Scientist: This site presents a strand with backbone groups to pair and hydrophobic side chains to cover, alongside a helix and loops. How can one small protein satisfy both kinds of chemistry? The target is an LLM class flavin-dependent oxidoreductase from Actinomycetes, possibly one domain of it.

Target sequence: MTLEIGTILPTSTPDPARPILGDVRASARFAEQIGLDSVWSTDHLVASAPILDSTVVLATAAAVTDRIRIGYSVLLLALRPAAWAAKQIATLQYVSGNRLILGVGTGNPAHGDVGWRAAGAPFAERGRRTDEALRVL

Starting minibinder, 82 residues: NSIEVLRAEVDGDGDVFLTTVLVRVEKNGKKRYFVIIIDVERNGRELEFPYSLDDIDDEELKSLLREALKKVQEFIIYVYFN

Structure prediction before any mutation:
């Protein structure tokens, strides 16, 4: 039996009067130093608090680490055109040296459709659009 | 250059102080994934594990997970309490 463990990078703050609490670079380096197997980012266009972009966070983590895997937990593929998502994913694999893990989801209905409306993406079709985007990948 | 793809529906409570721990277990060629949500208290170093390990019947898995979660605790202390 083998076990791999990963955790979410600091991408947000609960206090709008403060900067994002953690330093993504330092956190990713520390995760690798202490032997975590992976670091992850959530994917939101709009959230209840300021939040960093998932692709930029993962690219940052990849740039400052050598071996730790980076992952989306999870990427909301249907929030963006499938071709753009495919380019970003391929780029992350390339710059990370094939360390990307792709978690894919359709979105949490409890968050409503605000992020979907902001992206110009149809909330009601998120399952179908995710399936179509996976075929492009 | 294959990518490991995990299809899941996102189920989050939206609490920005919650952190998610992803666990991958491989046994006899079978992979299982667990998500553990940890409530990080802002003003202290105490960690609460809202997901109970008592629900895990496999004692080897439970033991491995306890050891792995010590690393997550060390990470959380570094990131949020320093």
């Amino acid at each position: 039996m083998t076990l791999e463990i990963g955790t979410i990078l600091p991408t947000s703050t609960p206090d709008p009067a403060r900067p994002i609490l953690g330093d993504v670079r330092a956190s990713a380096r520390f995760a690798e130093q202490i032997g975590l197997d992976s670091v992850w980012s959530t994917d939101h266009l709009v959230a209840s608090a300021p939040i960093l972009d998932s692709t930029v966070v993962l690219a940052t983590a990849a740039a400052v680490t050598d071996r730790i895997r980076i992952g989306y937990s999870v990427l909301l593929l249907a929030l963006r055109p499938a071709a753009w998502a495919a380019k970003q994913i391929a780029t992350l694999q390339y710059v990370s040296g094939n360390r990307l893990i792709l978690g894919v989801g359709t979105g949490n209905p409890a968050h409503g459709d605000v992020g979907w409306r902001a992206a110009g993406a149809p909330f009601a079709e998120r399952g179908r659009r995710t399936d179509e985007a996976l075929r492009v990948l | 250059n294959s990518i490991e793809v995990l299809r899941a529906e996102v189920d989050g409570d939206g609490d920005v102080f919650l952190t998610t721990v992803l666990v991958r277990v491989e046994k006899n060629g079978k992979k299982r994934y667990f998500v553990i949500i940890i409530d990080v208290e802002r003003n202290g170093r105490e960690l609460e594990f809202p997901y109970s390990l008592d629900d895990i019947d496999d004692e080897e898995l439970k033991s491995l997970l306890r050891e792995a979660l010590k690393k997550v605790q060390e990470f959380i202390i570094y990131v949020y309490f320093n």

Colleague: All the structures and binding effects we discuss are computed, not measured. The starting binder pairs its second strand with the target's backbone from Thr2 to Ile8, and its first strand with target Leu102 and Val104. Its helix covers target Met1, Leu3 and Ile5, then continues past target Phe30 toward Pro10. Each trial is compared with the best design so far, the template.

Scientist: What does Leu22→Pro do in the binder's second strand?

Colleague: The variant is expected to be a much stronger binder, and it becomes the template. Like leucine, proline touches target Trp40 and makes a backbone hydrogen bond with target Gly6, but it also nestles against that glycine. Proline has no amide hydrogen, yet its carbonyl can still accept a bond. Its compact ring may suit the space beside a glycine, outweighing the contacts that binder Val23 and Val25 lose along the target strand.

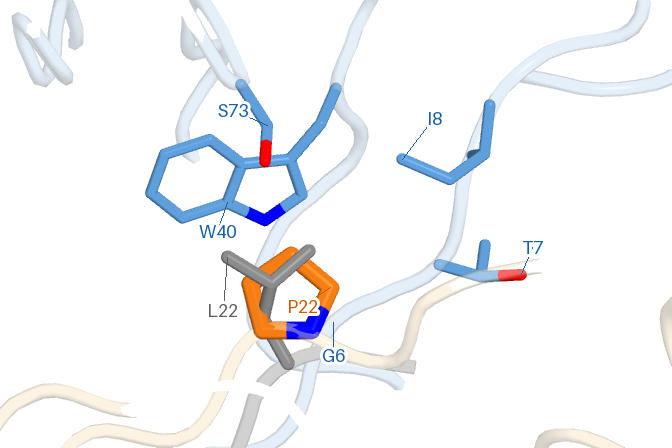
Leu22→Pro is shown with the old side chain in gray, the new one in orange, and target residues including Gly6 and Trp40 in blue. In every panel, a dashed line is a polar contact in that particular model; the text counts only contacts that most of the models share.

Scientist: How about Ser2→Arg/Val16→Met/Lys27→Arg?

Colleague: A weaker binder is expected, so the template stays. Binder loop positions 2 and 16 have no lasting contact before or after, and arginine at 27 lies against target Met1 as lysine does. Binder Leu64 even gains contact with that methionine, so the contacts leave the decline unexplained.

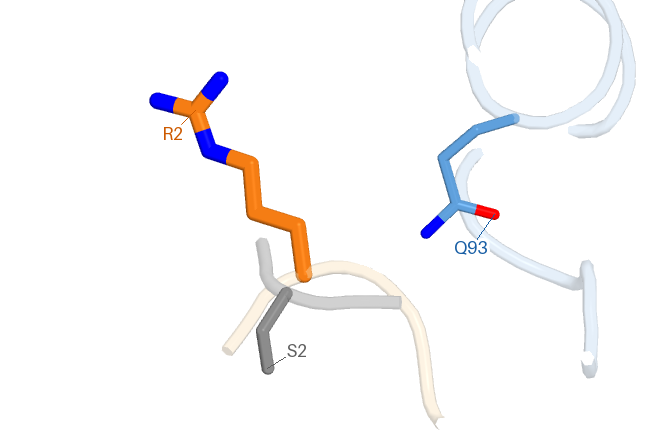
Ser2→Arg is shown with target Gln93.

Scientist: And Leu65→Pro, in the binder's helix?

Colleague: That is expected to be a much weaker binder. Leucine rests on target Leu3, which proline hardly reaches. Binder Val25 picks up contact there, but binder Leu61 loses target Met1. Proline probably both removes hydrophobic cover and disturbs the helix's hydrogen bonding.

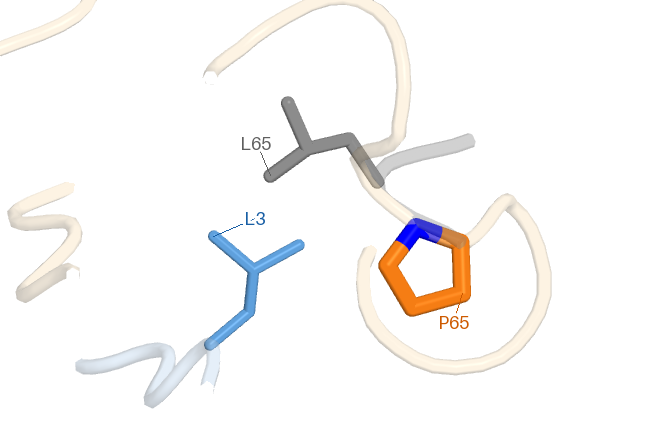
Leu65→Pro is shown with target Leu3.

Scientist: Farther along the helix, what comes of Tyr78→Arg?

Colleague: The prediction is a weaker binder. Both side chains lie against target Phe30. Binder Tyr80 loses target Pro14, while contacts appear with target Met1, Leu3 and Gln93. Arginine may fit the Phe30 surface less well, though these mixed changes give no clear cause.

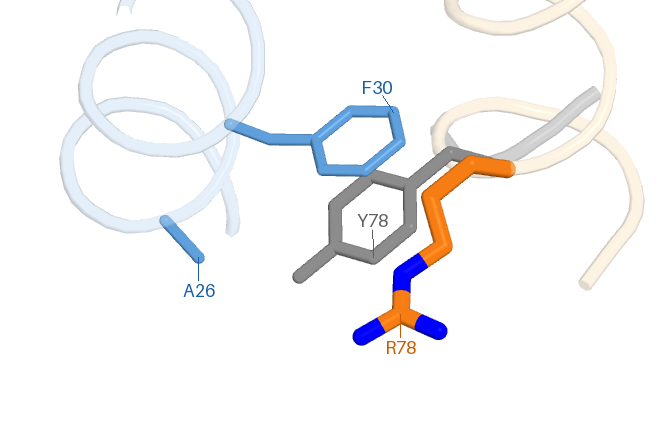
Tyr78→Arg is shown with target Ala26 and Phe30.

Scientist: What about swapping acids, with Asp13→Glu/Glu26→Asp?

Colleague: This pair is also expected to make a weaker binder. Binder loop position 13 has no stable contact either way, and strand position 26 keeps its backbone hydrogen bond to target Thr2. Aspartate generally favors strands less than glutamate does, which could matter, but the trial cannot separate the substitutions.

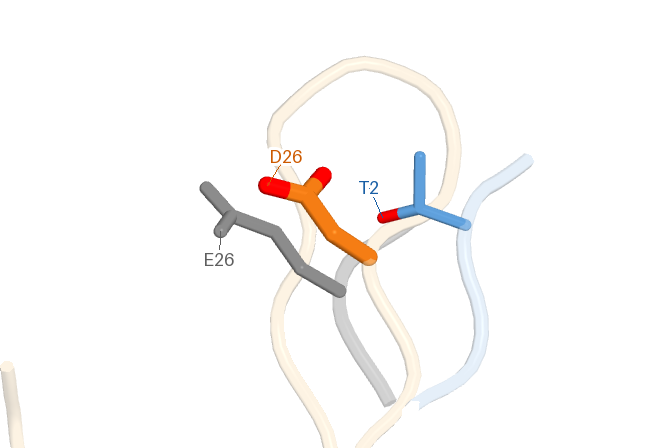
Glu26→Asp is shown with target Thr2.

Scientist: What happens with Glu74→Ser in the helix?

Colleague: It is expected to be a far weaker binder. Glutamate lies across target Phe30 and Ile34, whereas serine only grazes them. The binder shifts, its Pro22 loses both its hydrogen bond and its packing with target Gly6, and its Phe17 leaves target Pro14. Despite its charge, glutamate likely supplies useful nonpolar surface through its methylene groups.

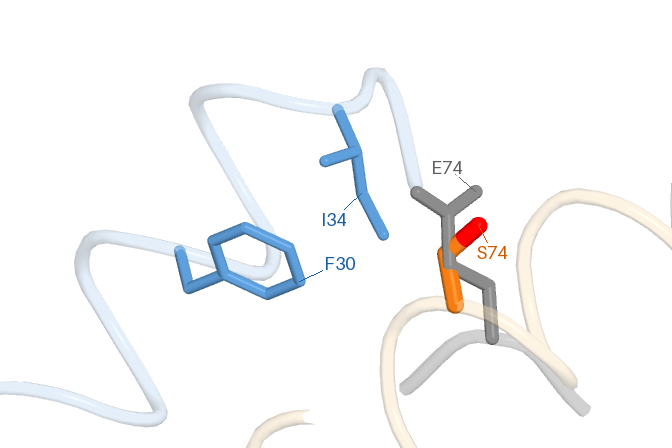
Glu74→Ser is shown with target Phe30 and Ile34.

Scientist: And Glu26→His/Leu65→Asp/Glu74→Asp together?

Colleague: A much weaker binder is predicted, with no reliable placement on the target, so the new contacts are unknown. In the template, these positions pair with target Thr2, cover Leu3, and cover Phe30 and Ile34, respectively. A carboxylate beside target Leu3 is plausibly costly, but no single substitution can be blamed.

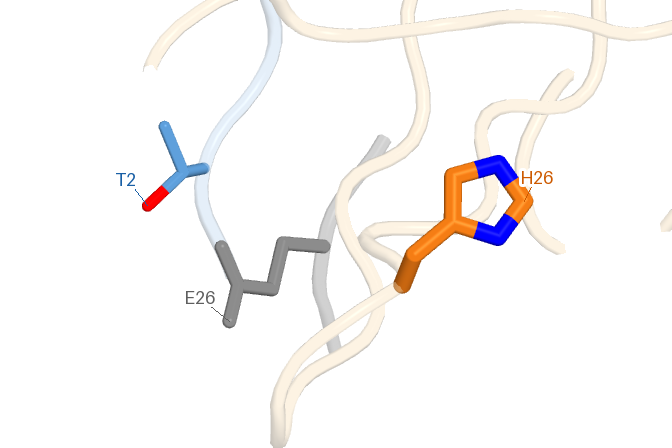
Glu26→His is shown with target Thr2, with the variant laid onto the template's pose.

Scientist: How does the helix take Leu61→Lys/Leu69→Phe?

Colleague: The result is expected to be a much weaker binder, again without a trustworthy bound arrangement. The original leucines meet target Met1 and Ile5, respectively. Added charge at the first, a bulkier ring at the second, or both may spoil this hydrophobic face.

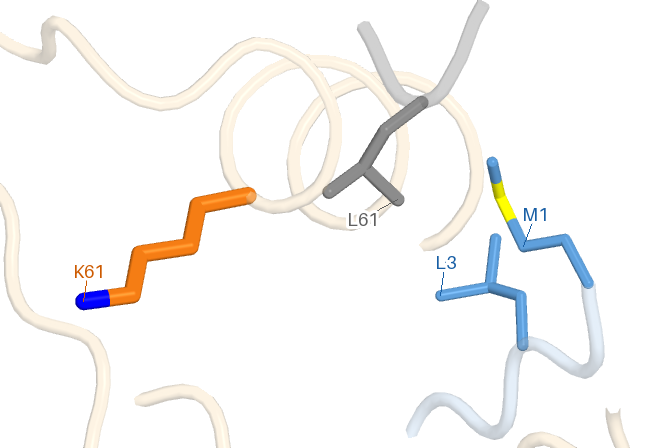
Leu61→Lys is shown with target Met1 and Leu3, with the variant superimposed on the template's pose.

Scientist: What about Leu65→Ile/Leu69→Trp, where both stay hydrophobic?

Colleague: These too are predicted to give a far weaker binder. Isoleucine scarcely meets target Leu3, and tryptophan loses leucine's contact with target Ile5. Gains elsewhere, including backbone bonds to target Ile8 and Val104, do not compensate. Side-chain shape seems to matter here as well as hydrophobicity.

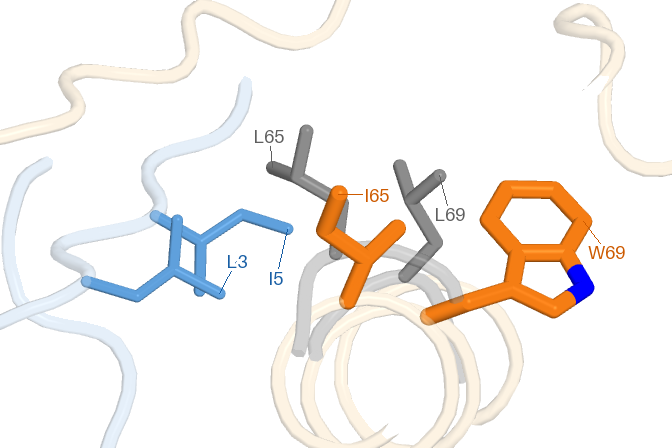
Leu65→Ile/Leu69→Trp is shown with target Leu3 and Ile5.

Scientist: Where does Ile3→Glu/Val16→Ile/Tyr78→Phe lead?

Colleague: To a design expected to be a much weaker binder. Binder loop positions 3 and 16 make no persistent contact in either form. Phenylalanine keeps target Phe30 and adds target Ala26, while the binder shifts position. Those contacts do not explain the loss, and it cannot be pinned on the missing hydroxyl.

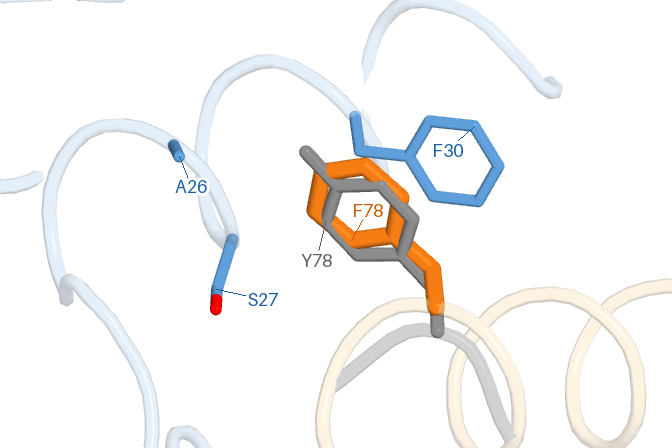
Tyr78→Phe is shown with target Ala26, Ser27 and Phe30.

Scientist: What is the effect of Phe17→Leu/Arg42→Phe/Tyr80→Ser?

Colleague: Predicted binding is about the same, and the template is kept. Binder loop position 17 loses target Pro14, and helix position 80 gives up target Pro10 and Pro14, only brushing Arg18. Replacing Arg42 in the binder's fourth strand removes a positive charge near target Arg18. Less repulsion might offset the lost packing, or each effect might be small.

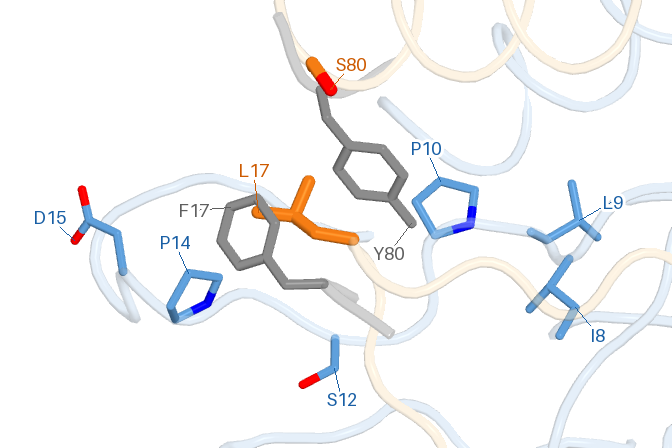
Phe17→Leu/Tyr80→Ser is shown with target residues including Pro10 and Pro14.

Scientist: Back in the second strand, what does Pro22→Met do?

Colleague: It is expected to yield a much weaker binder. Methionine retains the backbone bond to target Gly6 and the contact with Trp40, and reaches target Ser73, but no longer sits snugly against the glycine. The binder shifts, gaining hydrogen bonds to target Thr7 while its Tyr80 loses target Pro14. Since leucine also trails proline, a compact ring appears to fit better than a longer chain.

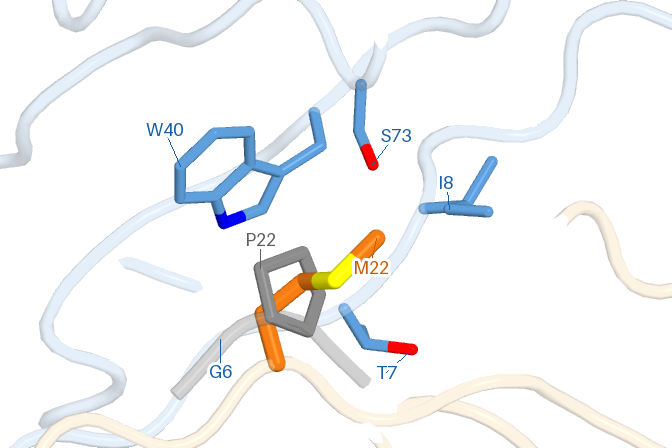
Pro22→Met is shown with target residues including Gly6, Trp40 and Ser73.

Scientist: And Val5→Ser/Asp15→Glu/Tyr78→Lys?

Colleague: This variant is expected to be a stronger binder, and all three substitutions enter the template. Position 5, in the binder's first strand, has no lasting contact before or after. In the loop, Glu15 reaches target Pro14, which aspartate does not, and Lys78 keeps the contact with target Phe30 as the binder shifts. Glutamate's extra length may help. Lysine can offer its hydrocarbon stem to the ring, but arginine's result at 78 argues against crediting positive charge alone.

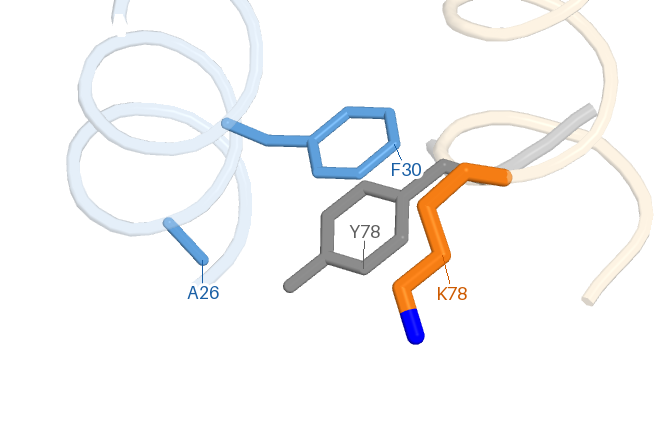
Tyr78→Lys is shown with target Ala26 and Phe30.

Scientist: What about Val25→Ala in the second strand?

Colleague: It is expected to be neither a stronger nor a weaker binder, so valine stays. Valine touches target Met1, while alanine only skims target Thr2 and Leu3. That contact seems dispensable, perhaps because other binder residues also cover the methionine.

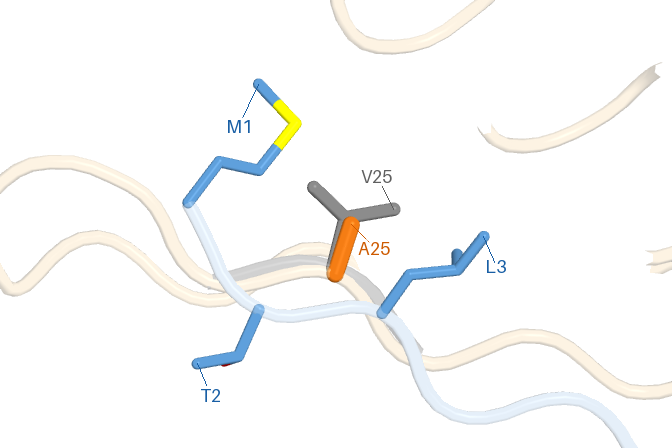
Val25→Ala is shown with target Met1, Thr2 and Leu3.

Scientist: How does Leu65→Ser/Phe81→Met fare in the helix?

Colleague: The expectation is a much weaker binder. Small, polar serine all but loses target Leu3, and binder position 81 has no stable target contact with either residue. The loss at 65 is the likelier cause, in keeping with the other replacements there, although this trial does not isolate it.

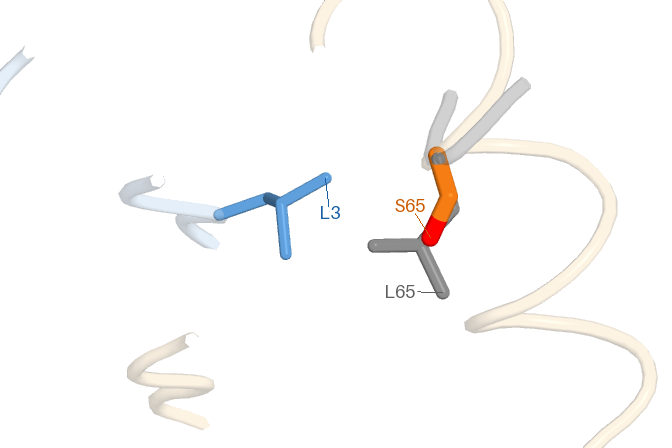
Leu65→Ser is shown with target Leu3.

Scientist: What comes of Lys27→Arg/Tyr80→Phe?

Colleague: A stronger binder is expected, and both are carried into the template. Binder position 27 still meets target Met1. At 80, phenylalanine keeps target Pro10 and trades Pro14 for Ile20, so a ring without a hydroxyl may suit this nonpolar loop surface. Lys27→Arg also appears in an earlier combination predicted to be weaker, and neither substitution is tested alone.

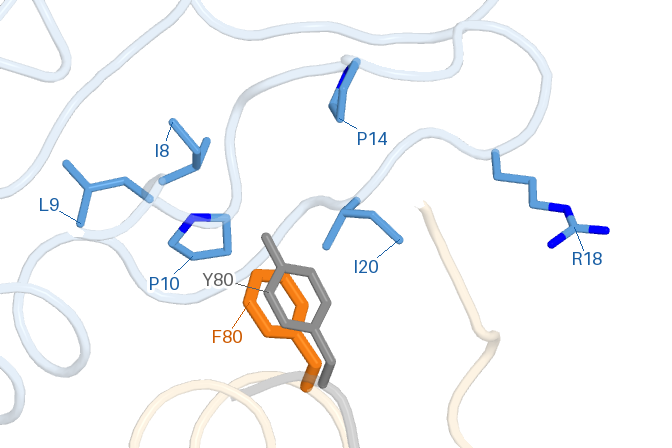
Tyr80→Phe is shown with target residues including Pro10, Pro14 and Ile20.

Scientist: And Val23→Met in the second strand?

Colleague: That design is expected to be a far weaker binder. Valine only lightly touches target Leu3, Glu4 and Ile5. Methionine settles against target Leu3, and binder Tyr33 gains target Ile101, so the contacts do not account for the drop. Valine's branched, strand-favoring shape may support the binder's own fold.

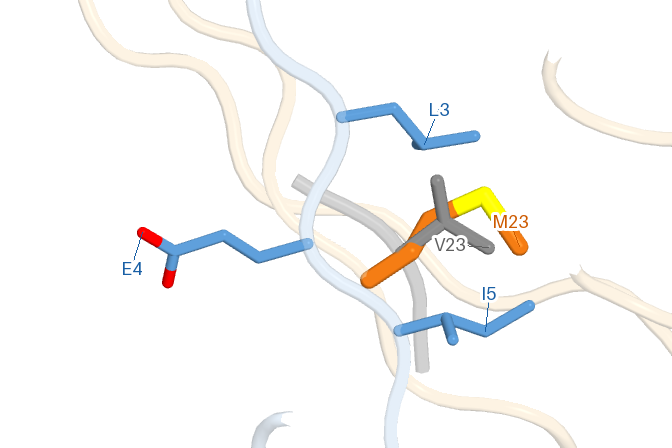
Val23→Met is shown with target Leu3, Glu4 and Ile5.

Scientist: Which design comes out best overall?

Colleague: The template carrying Val5→Ser/Asp15→Glu/Leu22→Pro/Lys27→Arg/Tyr78→Lys/Tyr80→Phe. It is expected to be a much stronger binder than the starting design, and its interface is predicted with confidence.

Final sequence: NSIESLRAEVDGDGEVFLTTVPVRVERNGKKRYFVIIIDVERNGRELEFPYSLDDIDDEELKSLLREALKKVQEFIIKVFFN

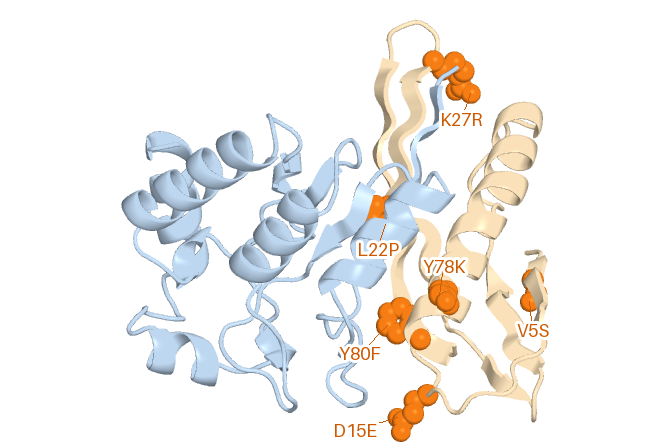
The whole final complex is shown with the target in pale blue, the binder in pale orange, and side chains that differ from the start as orange spheres.

Scientist: So what does this target want from a binder?

Colleague: The predictions favor a paired strand backed by a closely fitting helix. Binder positions 22, 24 and 26 make backbone hydrogen bonds to target Gly6, Glu4 and Thr2, and binder Arg24 adds a salt bridge to that glutamate. Proline at 22 is the clearest single gain, and valine is preferred to methionine at 23, while 25 tolerates alanine.

On the helix, they favor leucines at 61, 65 and 69 against target Met1, Leu3 and Ile5, and a side chain with glutamate's reach at 74, over target Phe30 and Ile34. Binder Val72, Phe75 and Val79 extend this nonpolar face, though no trial varies them. Lys78 against target Phe30 and Phe80 against target Pro10 and Ile20 are supported only as parts of combinations.

The predictions argue against proline in the helix at 65, against shortening 74, and against combinations that put polar, charged or differently shaped side chains in place of those leucines. They also warn against enlarging 22 or 23 just to reach more of the target, since a design can gain contacts and still be expected to be a weaker binder.